# Varying a minibinder against a bacterial arginine repressor

The surface covered by this binder lay on the arginine repressor from Bacillota, and it was built mostly from helices. One part was polar and rich in lysine and arginine. Another offered isoleucine, leucine and small alanine side chains, bordered by a loop and some acidic residues. The binder was an 87-residue helical miniprotein with a loop at its N-terminus. All the structures and effects on binding described here were computed rather than measured, and they may be mistaken.

Target sequence: MKAKRHAKILELIESYAIDTQEELQNRLQECGFKVTQATVSRDIKELRLIKTQSPDGRYHYAVNAKEGTVDMSLKFHTIFTESVIKVDCAGHMVVVKCYTGLANAACAALDSIHWNGVVGTLAGDDTIFILMRNSENAEEFVAQLSQLLEK

Starting binder sequence: SDDDPDSFKYVLRQEVRLFIKDEAEVLELARDVLERIKRDSRLGRAFSNFIVALFFGGDDDELLDRRNAEFKVLLRDAIAELRRARQ

The two are predicted to dock like this:
Amino acid sequence: MKAKRHAKILELIESYAIDTQEELQNRLQECGFKVTQATVSRDIKELRLIKTQSPDGRYHYAVNAKEGTVDMSLKFHTIFTESVIKVDCAGHMVVVKCYTGLANAACAALDSIHWNGVVGTLAGDDTIFILMRNSENAEEFVAQLSQLLEK
Amino acid sequence: SDDDPDSFKYVLRQEVRLFIKDEAEVLELARDVLERIKRDSRLGRAFSNFIVALFFGGDDDELLDRRNAEFKVLLRDAIAELRRARQ
């Protein structure tokens, strides 16, 4: 169960100075968890762990004391702004231009949030088309998305 | 920031650490890989597929493992090229 695995990870990184994902994976397996390296990587990300340096120069995983909670809108904002170059519209259609290959990530981020007036989306390699119910909705949506890109 | 678990740089550092032990080199390579991802559609697509599985795939561990494995093949080659270009 994911919750039990996460609790064990937090226990292990407090008990041991764990430097690598491979070491964390091995210790979890010793505790009876069957996990792949990709699953451990996802767990580390979900638990928001950081790699920090001890006074002796060695690195280890630790809880990030600077962050207390995860916000879905921050997750969307980060993924969108890192994937997207620009936004525009023509009529009912909003066009999102992305770095080549990153349109799927940007589109998944957009789909994770409810947006008024969106009929549908289609992502290619570097472009997302978003069909809006009317041109006013399209212009409003471009304004919202452009504001995110300007910070 | 670089410590944001939802940033591409954080995710890339995690994956680069599978191949590189020196933390200073990990930081440099993760930045260089991110720039390569933005220009190389094959690497970028594989990364994007992994990101979608990682962030939005829920508990589908099989999908995560598959997309991660596909990305890591290309990542390994990109790291090797970037390291050779330095020395």

Each candidate made one change to the template, meaning the best design up to that point, beginning with the starting binder. Changes were always in the binder.

1. Q14N shortened a glutamine in the binder's first helix. Q14 had rested against target I44 and hydrogen-bonded to the backbone of target S41, while its own backbone bonded to target Q21. Predicted binding was about the same, and the template stayed. N14 kept only the bond to Q21, and binder V52 gained contact with target A105. The glutamine's longer reach seemed to count for little.

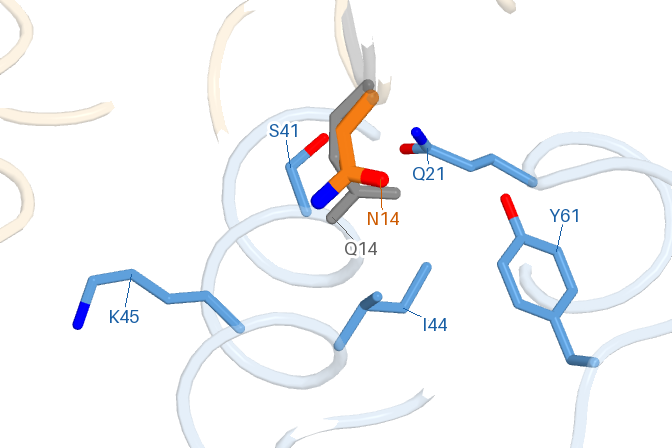
Q14N near target Q21, S41, I44 and K45, with the old side chain in gray, the new one in orange and target residues in blue. Here and below, any dashes link polar atoms that lie close in one sampled model; the text counts only contacts that most of the models share.

2. V52A trimmed a valine in the third helix that had sat against target N104 and A108. The candidate was a poorer predicted binder and was set aside. It could not be placed reliably on the target, so its contacts were unknown. A plausible reading is that valine's branched side chain filled space against the target helix that alanine could not.

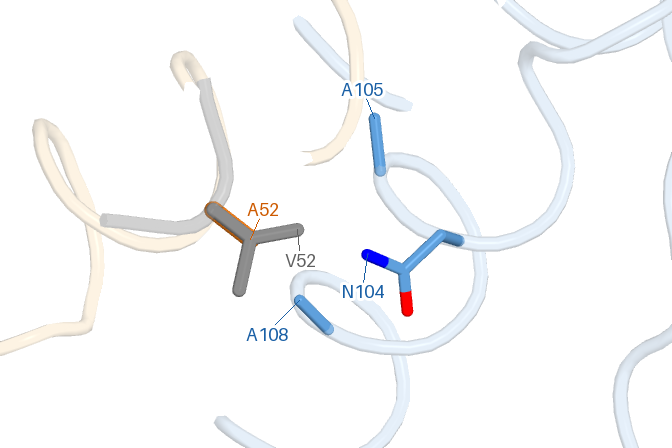
V52A beside target N104, A105 and A108.

3. D4N replaced an aspartate in the N-terminal loop with its neutral amide counterpart. D4 had formed a salt bridge with target R48 and a hydrogen bond with target T78. The change was predicted to improve binding and became part of the template. N4 kept the bond to T78 and gave up the salt bridge, so the contacts alone did not explain the gain. Removing a charge from this very acidic loop may have helped.

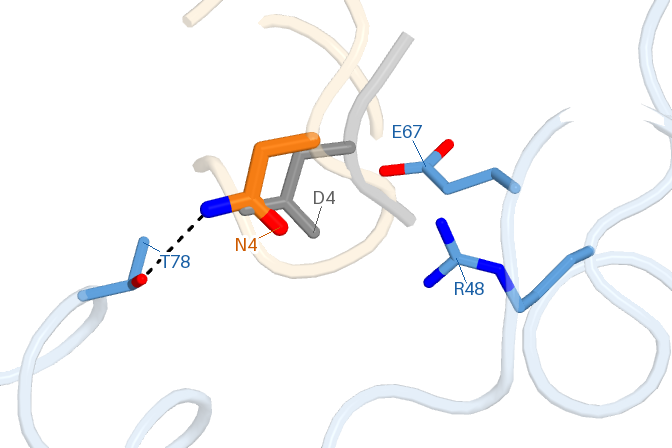
D4N with target R48, E67 and T78.

4. E15R reversed a charge in the first helix, where glutamate had hydrogen-bonded to target S41. The prediction hardly moved, and the change was not kept. R15 bonded to target Q21 as well as S41, while binder L18 lost its contact with Q21. These neutral polar partners can both donate and accept hydrogen bonds, which may be why either charge served.

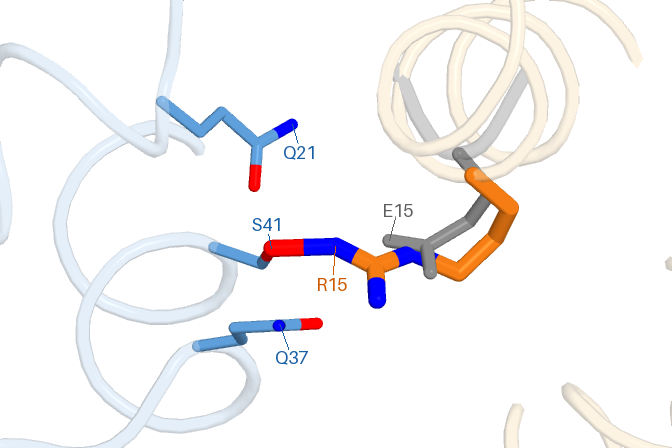
E15R among target Q21, Q37 and S41.

5. F55N put a small polar residue in place of an aromatic one in the third helix. F55 had lain against target K45, K75 and I79, with a backbone hydrogen bond to K75. This candidate was a better predicted binder and became the template. N55 retained the contacts with K75 and I79 and hydrogen-bonded to K45, while binder Q14 picked up contacts with target S41 and I44. An amide may have suited a spot flanked by lysines better than a nonpolar ring, though the K45 bond did not appear in every later model.

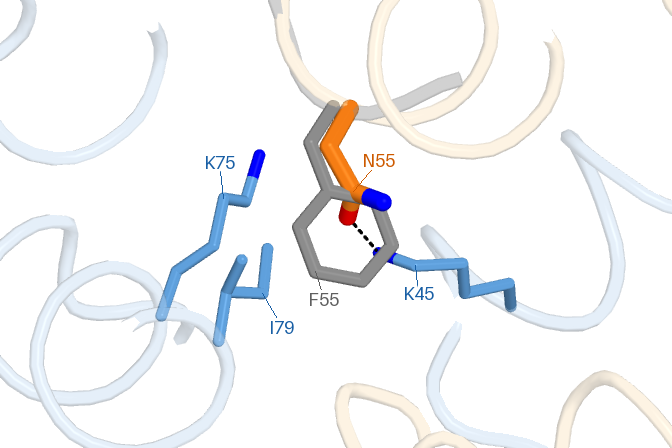
F55N next to target K45, K75 and I79.

6. Q14L made binder position 14 nonpolar. In this template, the glutamine had hydrogen-bonded to target Q21 and S41 and touched target I44. Predicted binding was essentially unchanged, so glutamine remained. L14 kept the backbone bond to Q21 and the contact with I44, and binder Y10 gained a bond to the I44 backbone. The lost bonds to S41 were apparently dispensable or compensated.

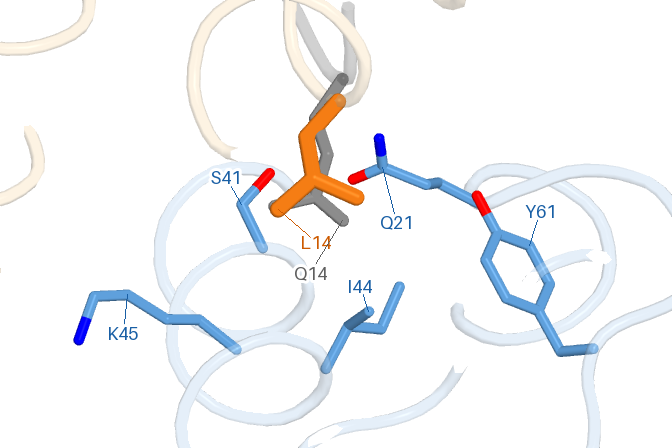
Q14L with target Q21, S41, I44 and K45.

7. D65E lengthened an acidic side chain in the fourth helix, where aspartate had touched and hydrogen-bonded to target T36. The candidate was neither a better nor a poorer predicted binder, and the template held. E65 made the same contacts, suggesting that the site had room for an extra methylene but no use for it.

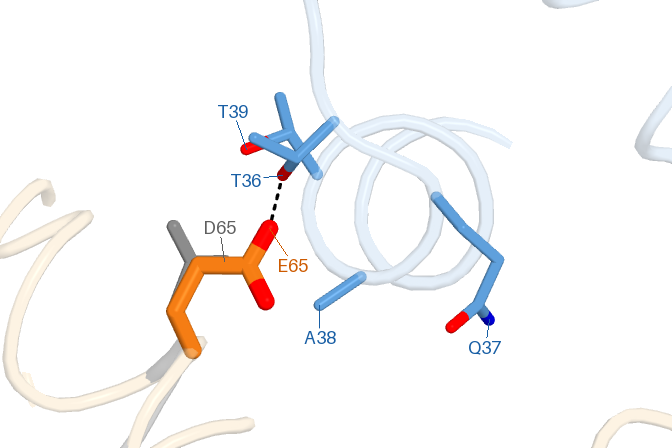
D65E alongside target T36, Q37, A38 and T39.

8. D6Y placed an aromatic ring in the N-terminal loop. D6 had formed salt bridges with target K45 and R48 and leaned on target K75 and T78. The change was predicted to improve binding and was carried forward. Y6 nestled against target K45, D71, L74, K75 and T78 and hydrogen-bonded to D71. Its ring probably gained more from covering leucine and the hydrocarbon stems of the lysines than the salt bridges had supplied. Other contacts shifted too: binder P5 and D65 gained hydrogen bonds to target K45 and T39 respectively, while P5 left target R48 and binder Y10 left target K45 and L49.

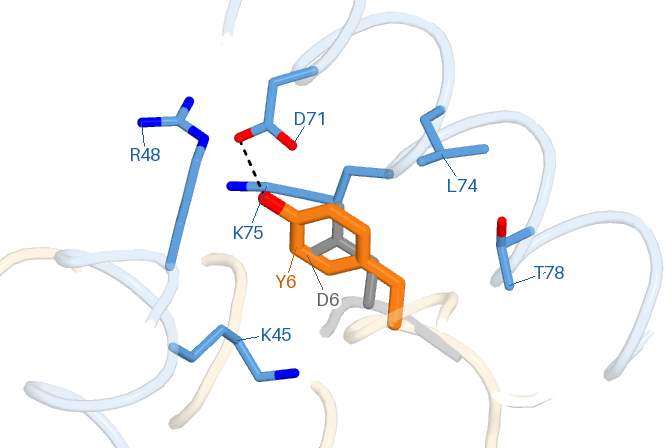
D6Y among target K45, R48, D71, L74, K75 and T78.

9. Y6G removed the side chain that had spanned target K45, D71, L74, K75 and T78. The result was a far poorer predicted binder, and tyrosine stayed. G6 only grazed K45 and T78, and binder P5 and Y10 returned to earlier contacts. The large drop fitted the idea that the ring anchored this loop, although glycine's flexibility may have added to the cost.

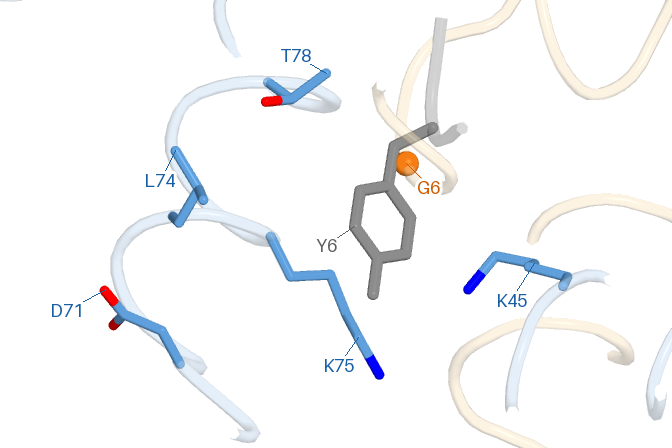
Y6G with target K45, D71, L74, K75 and T78.

10. F8A cut back a phenylalanine in the first helix that had pressed on target I79 and E82, with a backbone hydrogen bond to E82. The change was predicted to impair binding and was dropped. A8 preserved only the backbone bond, which pointed to the ring's packing as the missing contribution.

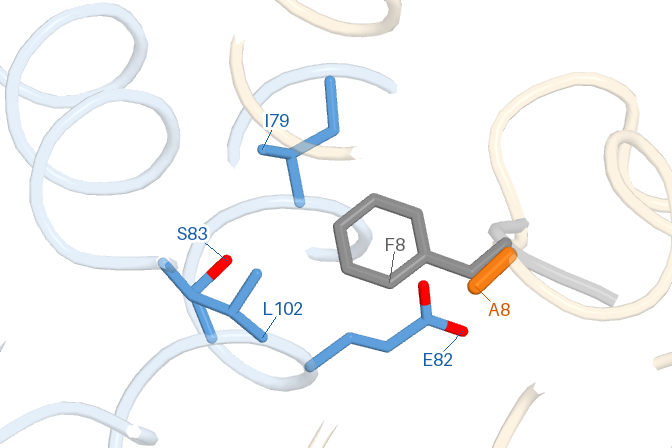
F8A near target I79, E82, S83 and L102.

11. N49Y enlarged a third-helix residue that had hydrogen-bonded to target N104. Predicted binding stayed level, leaving the template as it was. Y49 lay against N104 instead of bonding to it. Elsewhere, binder N55 regained its bond to target K45 and binder R45 lost touch with target G101. The gains and losses may have roughly cancelled.

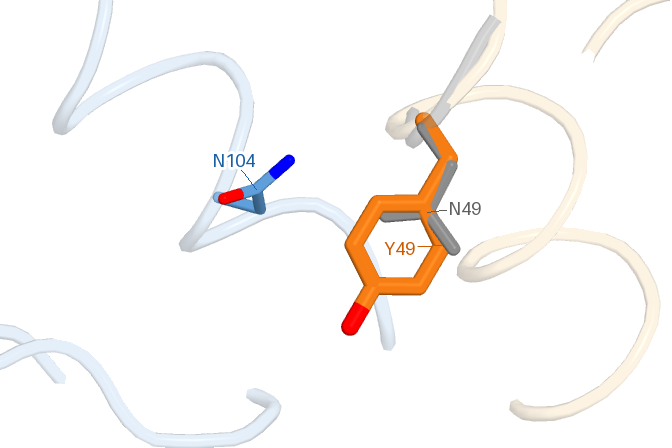
N49Y beside target N104.

12. Q14I introduced a branched, nonpolar side chain where the glutamine, in the current template, only brushed target Q21. It made no appreciable difference to predicted binding and was not adopted. I14 had just glancing contact with target Q21, Q37 and S41. Together with the asparagine and leucine candidates, this suggested that little depended on the side chain here.

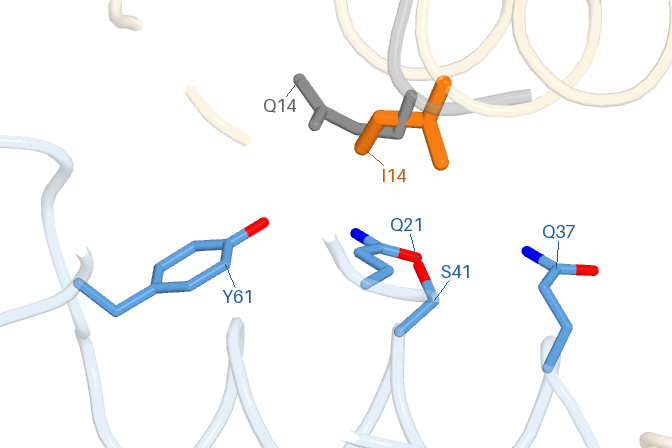
Q14I with target Q21, Q37, S41 and Y61.

13. D65L exchanged the fourth-helix aspartate, by now hydrogen-bonded to target T36 and T39, for leucine. The candidate was a comparable predicted binder, and aspartate was retained. L65 found no consistent partner on the target. Binder E15 and L18 also lost contact with target Q37, and binder P5 lost its bond to target K45. As with D65E, the result implied a tolerant position.

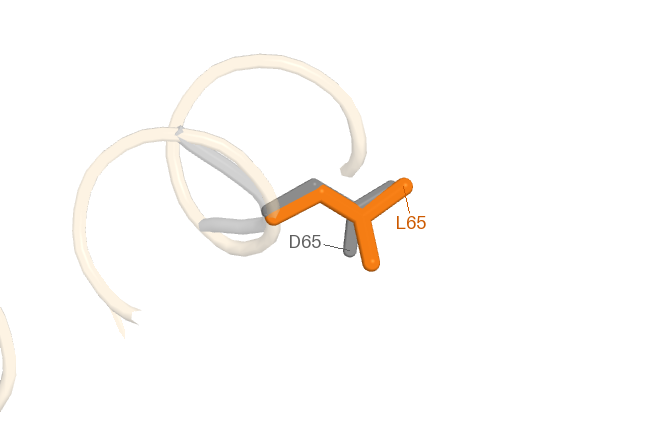
D65L, with the old binder laid onto the new pose and no target residue close enough to be drawn.

14. G44M added a long side chain to the third helix, where glycine had made only faint contact with target T100, G101 and L102. This was predicted to impair binding, so glycine stayed. M44 lay against G101 and L102, but its neighbors rearranged. Among other shifts, binder F8 moved from target I79 to L102, and binder I37 lost its hold on L102. Methionine may have crowded a region that already fitted closely.

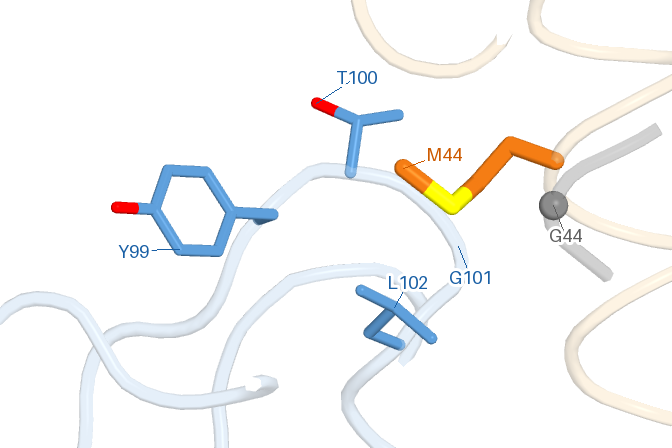
G44M beside target Y99, T100, G101 and L102.

15. N68Y swapped in tyrosine for a fourth-helix asparagine that had rested on target A38. Predicted binding was much as before, and the template was unchanged. Y68 also rested on A38, while binder P5, E15 and D59 lost contacts with target K45, Q37 and K2 respectively. The larger ring apparently found no additional partner.

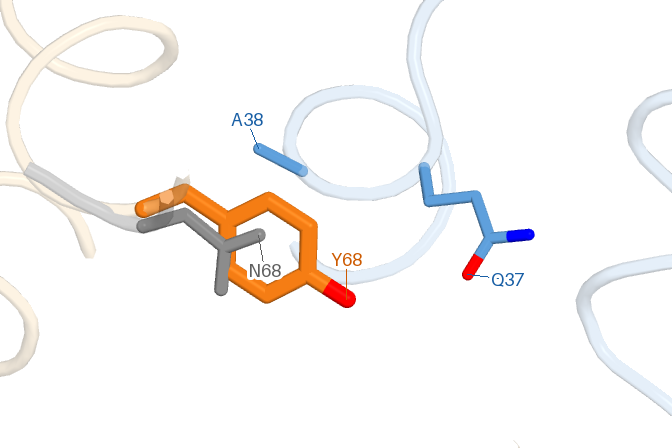
N68Y near target Q37 and A38.

16. F8T put a small polar side chain in place of the ring that had covered target I79 and E82. The candidate was a much poorer predicted binder and went no further. T8 kept the backbone bond to E82 and added a side-chain bond to it, but the ring's packing was gone. Binder I51 also lost contact with I79, as did binder D59 and D65 with target K2 and T39. As with alanine, uncovering I79 seemed costly, and a new hydrogen bond did not make up for it.

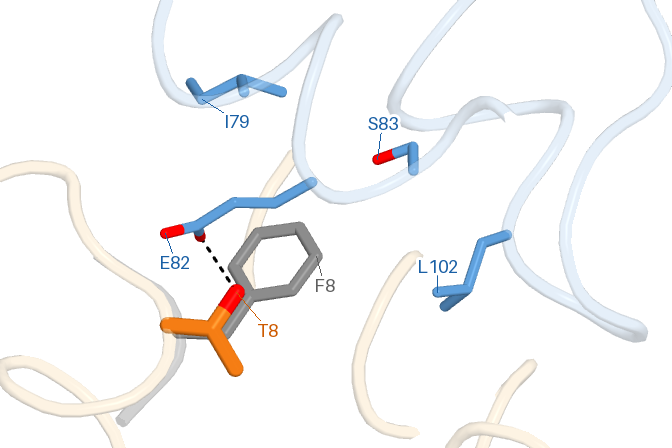
F8T with target I79, E82, S83 and L102.

17. S7Y added an aromatic residue between binder Y6 and F8, where serine had only skimmed target T78 and E82. The change was predicted to impair binding severely and was not kept. Y7 settled against target T78 and I79 and made a backbone hydrogen bond to E82. However, binder P5 and L54 lost contacts with target K45, and binder G58 lost its backbone bond to target R42. Making room for the ring may have shifted the binder away from those basic residues.

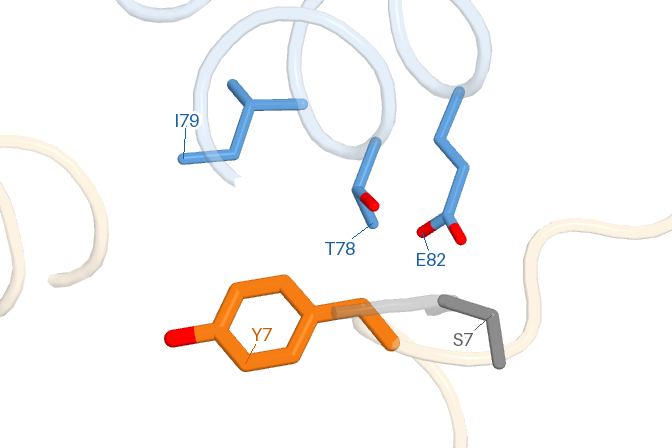
S7Y beside target T78, I79 and E82.

The best design overall was candidate 8, which carried D4N, F55N and D6Y. It was a far better predicted binder than the starting design, and its interface was modelled with confidence.

Final binder sequence: SDDNPYSFKYVLRQEVRLFIKDEAEVLELARDVLERIKRDSRLGRAFSNFIVALNFGGDDDELLDRRNAEFKVLLRDAIAELRRARQ

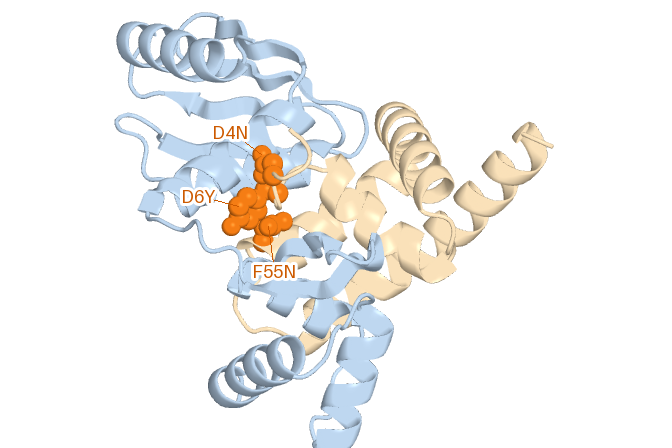
The whole final complex, with the target in pale blue, the binder in pale orange and the side chains that differ from the start as orange spheres.

Against this target, the predictions favored well-placed packing at binder positions 6, 8 and 52. Position 6 did best with tyrosine, which spread across target K45, L74, K75 and T78 while bonding to D71. Position 8 called for a large nonpolar side chain like phenylalanine over target I79, and position 52 preferred valine to alanine against target N104, A105 and A108. Neutral asparagine was favored at binder position 4, beside target T78, and at position 55, by the target's lysines. Binder F56 against target I79, A108 and A109, and the salt bridges from binder R45 and D61 to target D125 and R42, also belonged to the modelled interface but were never varied.

The predictions argued against shrinking binder Y6, F8 or V52, and against adding bulk at binder positions 7 and 44, where new local contacts came with losses elsewhere. Binder positions 14, 15, 49, 65 and 68 accepted the changes tried without benefiting from them. Nor did the target's basic patch always favor an acidic partner: the changes kept at binder positions 4 and 6 each gave up salt bridges and still improved predicted binding.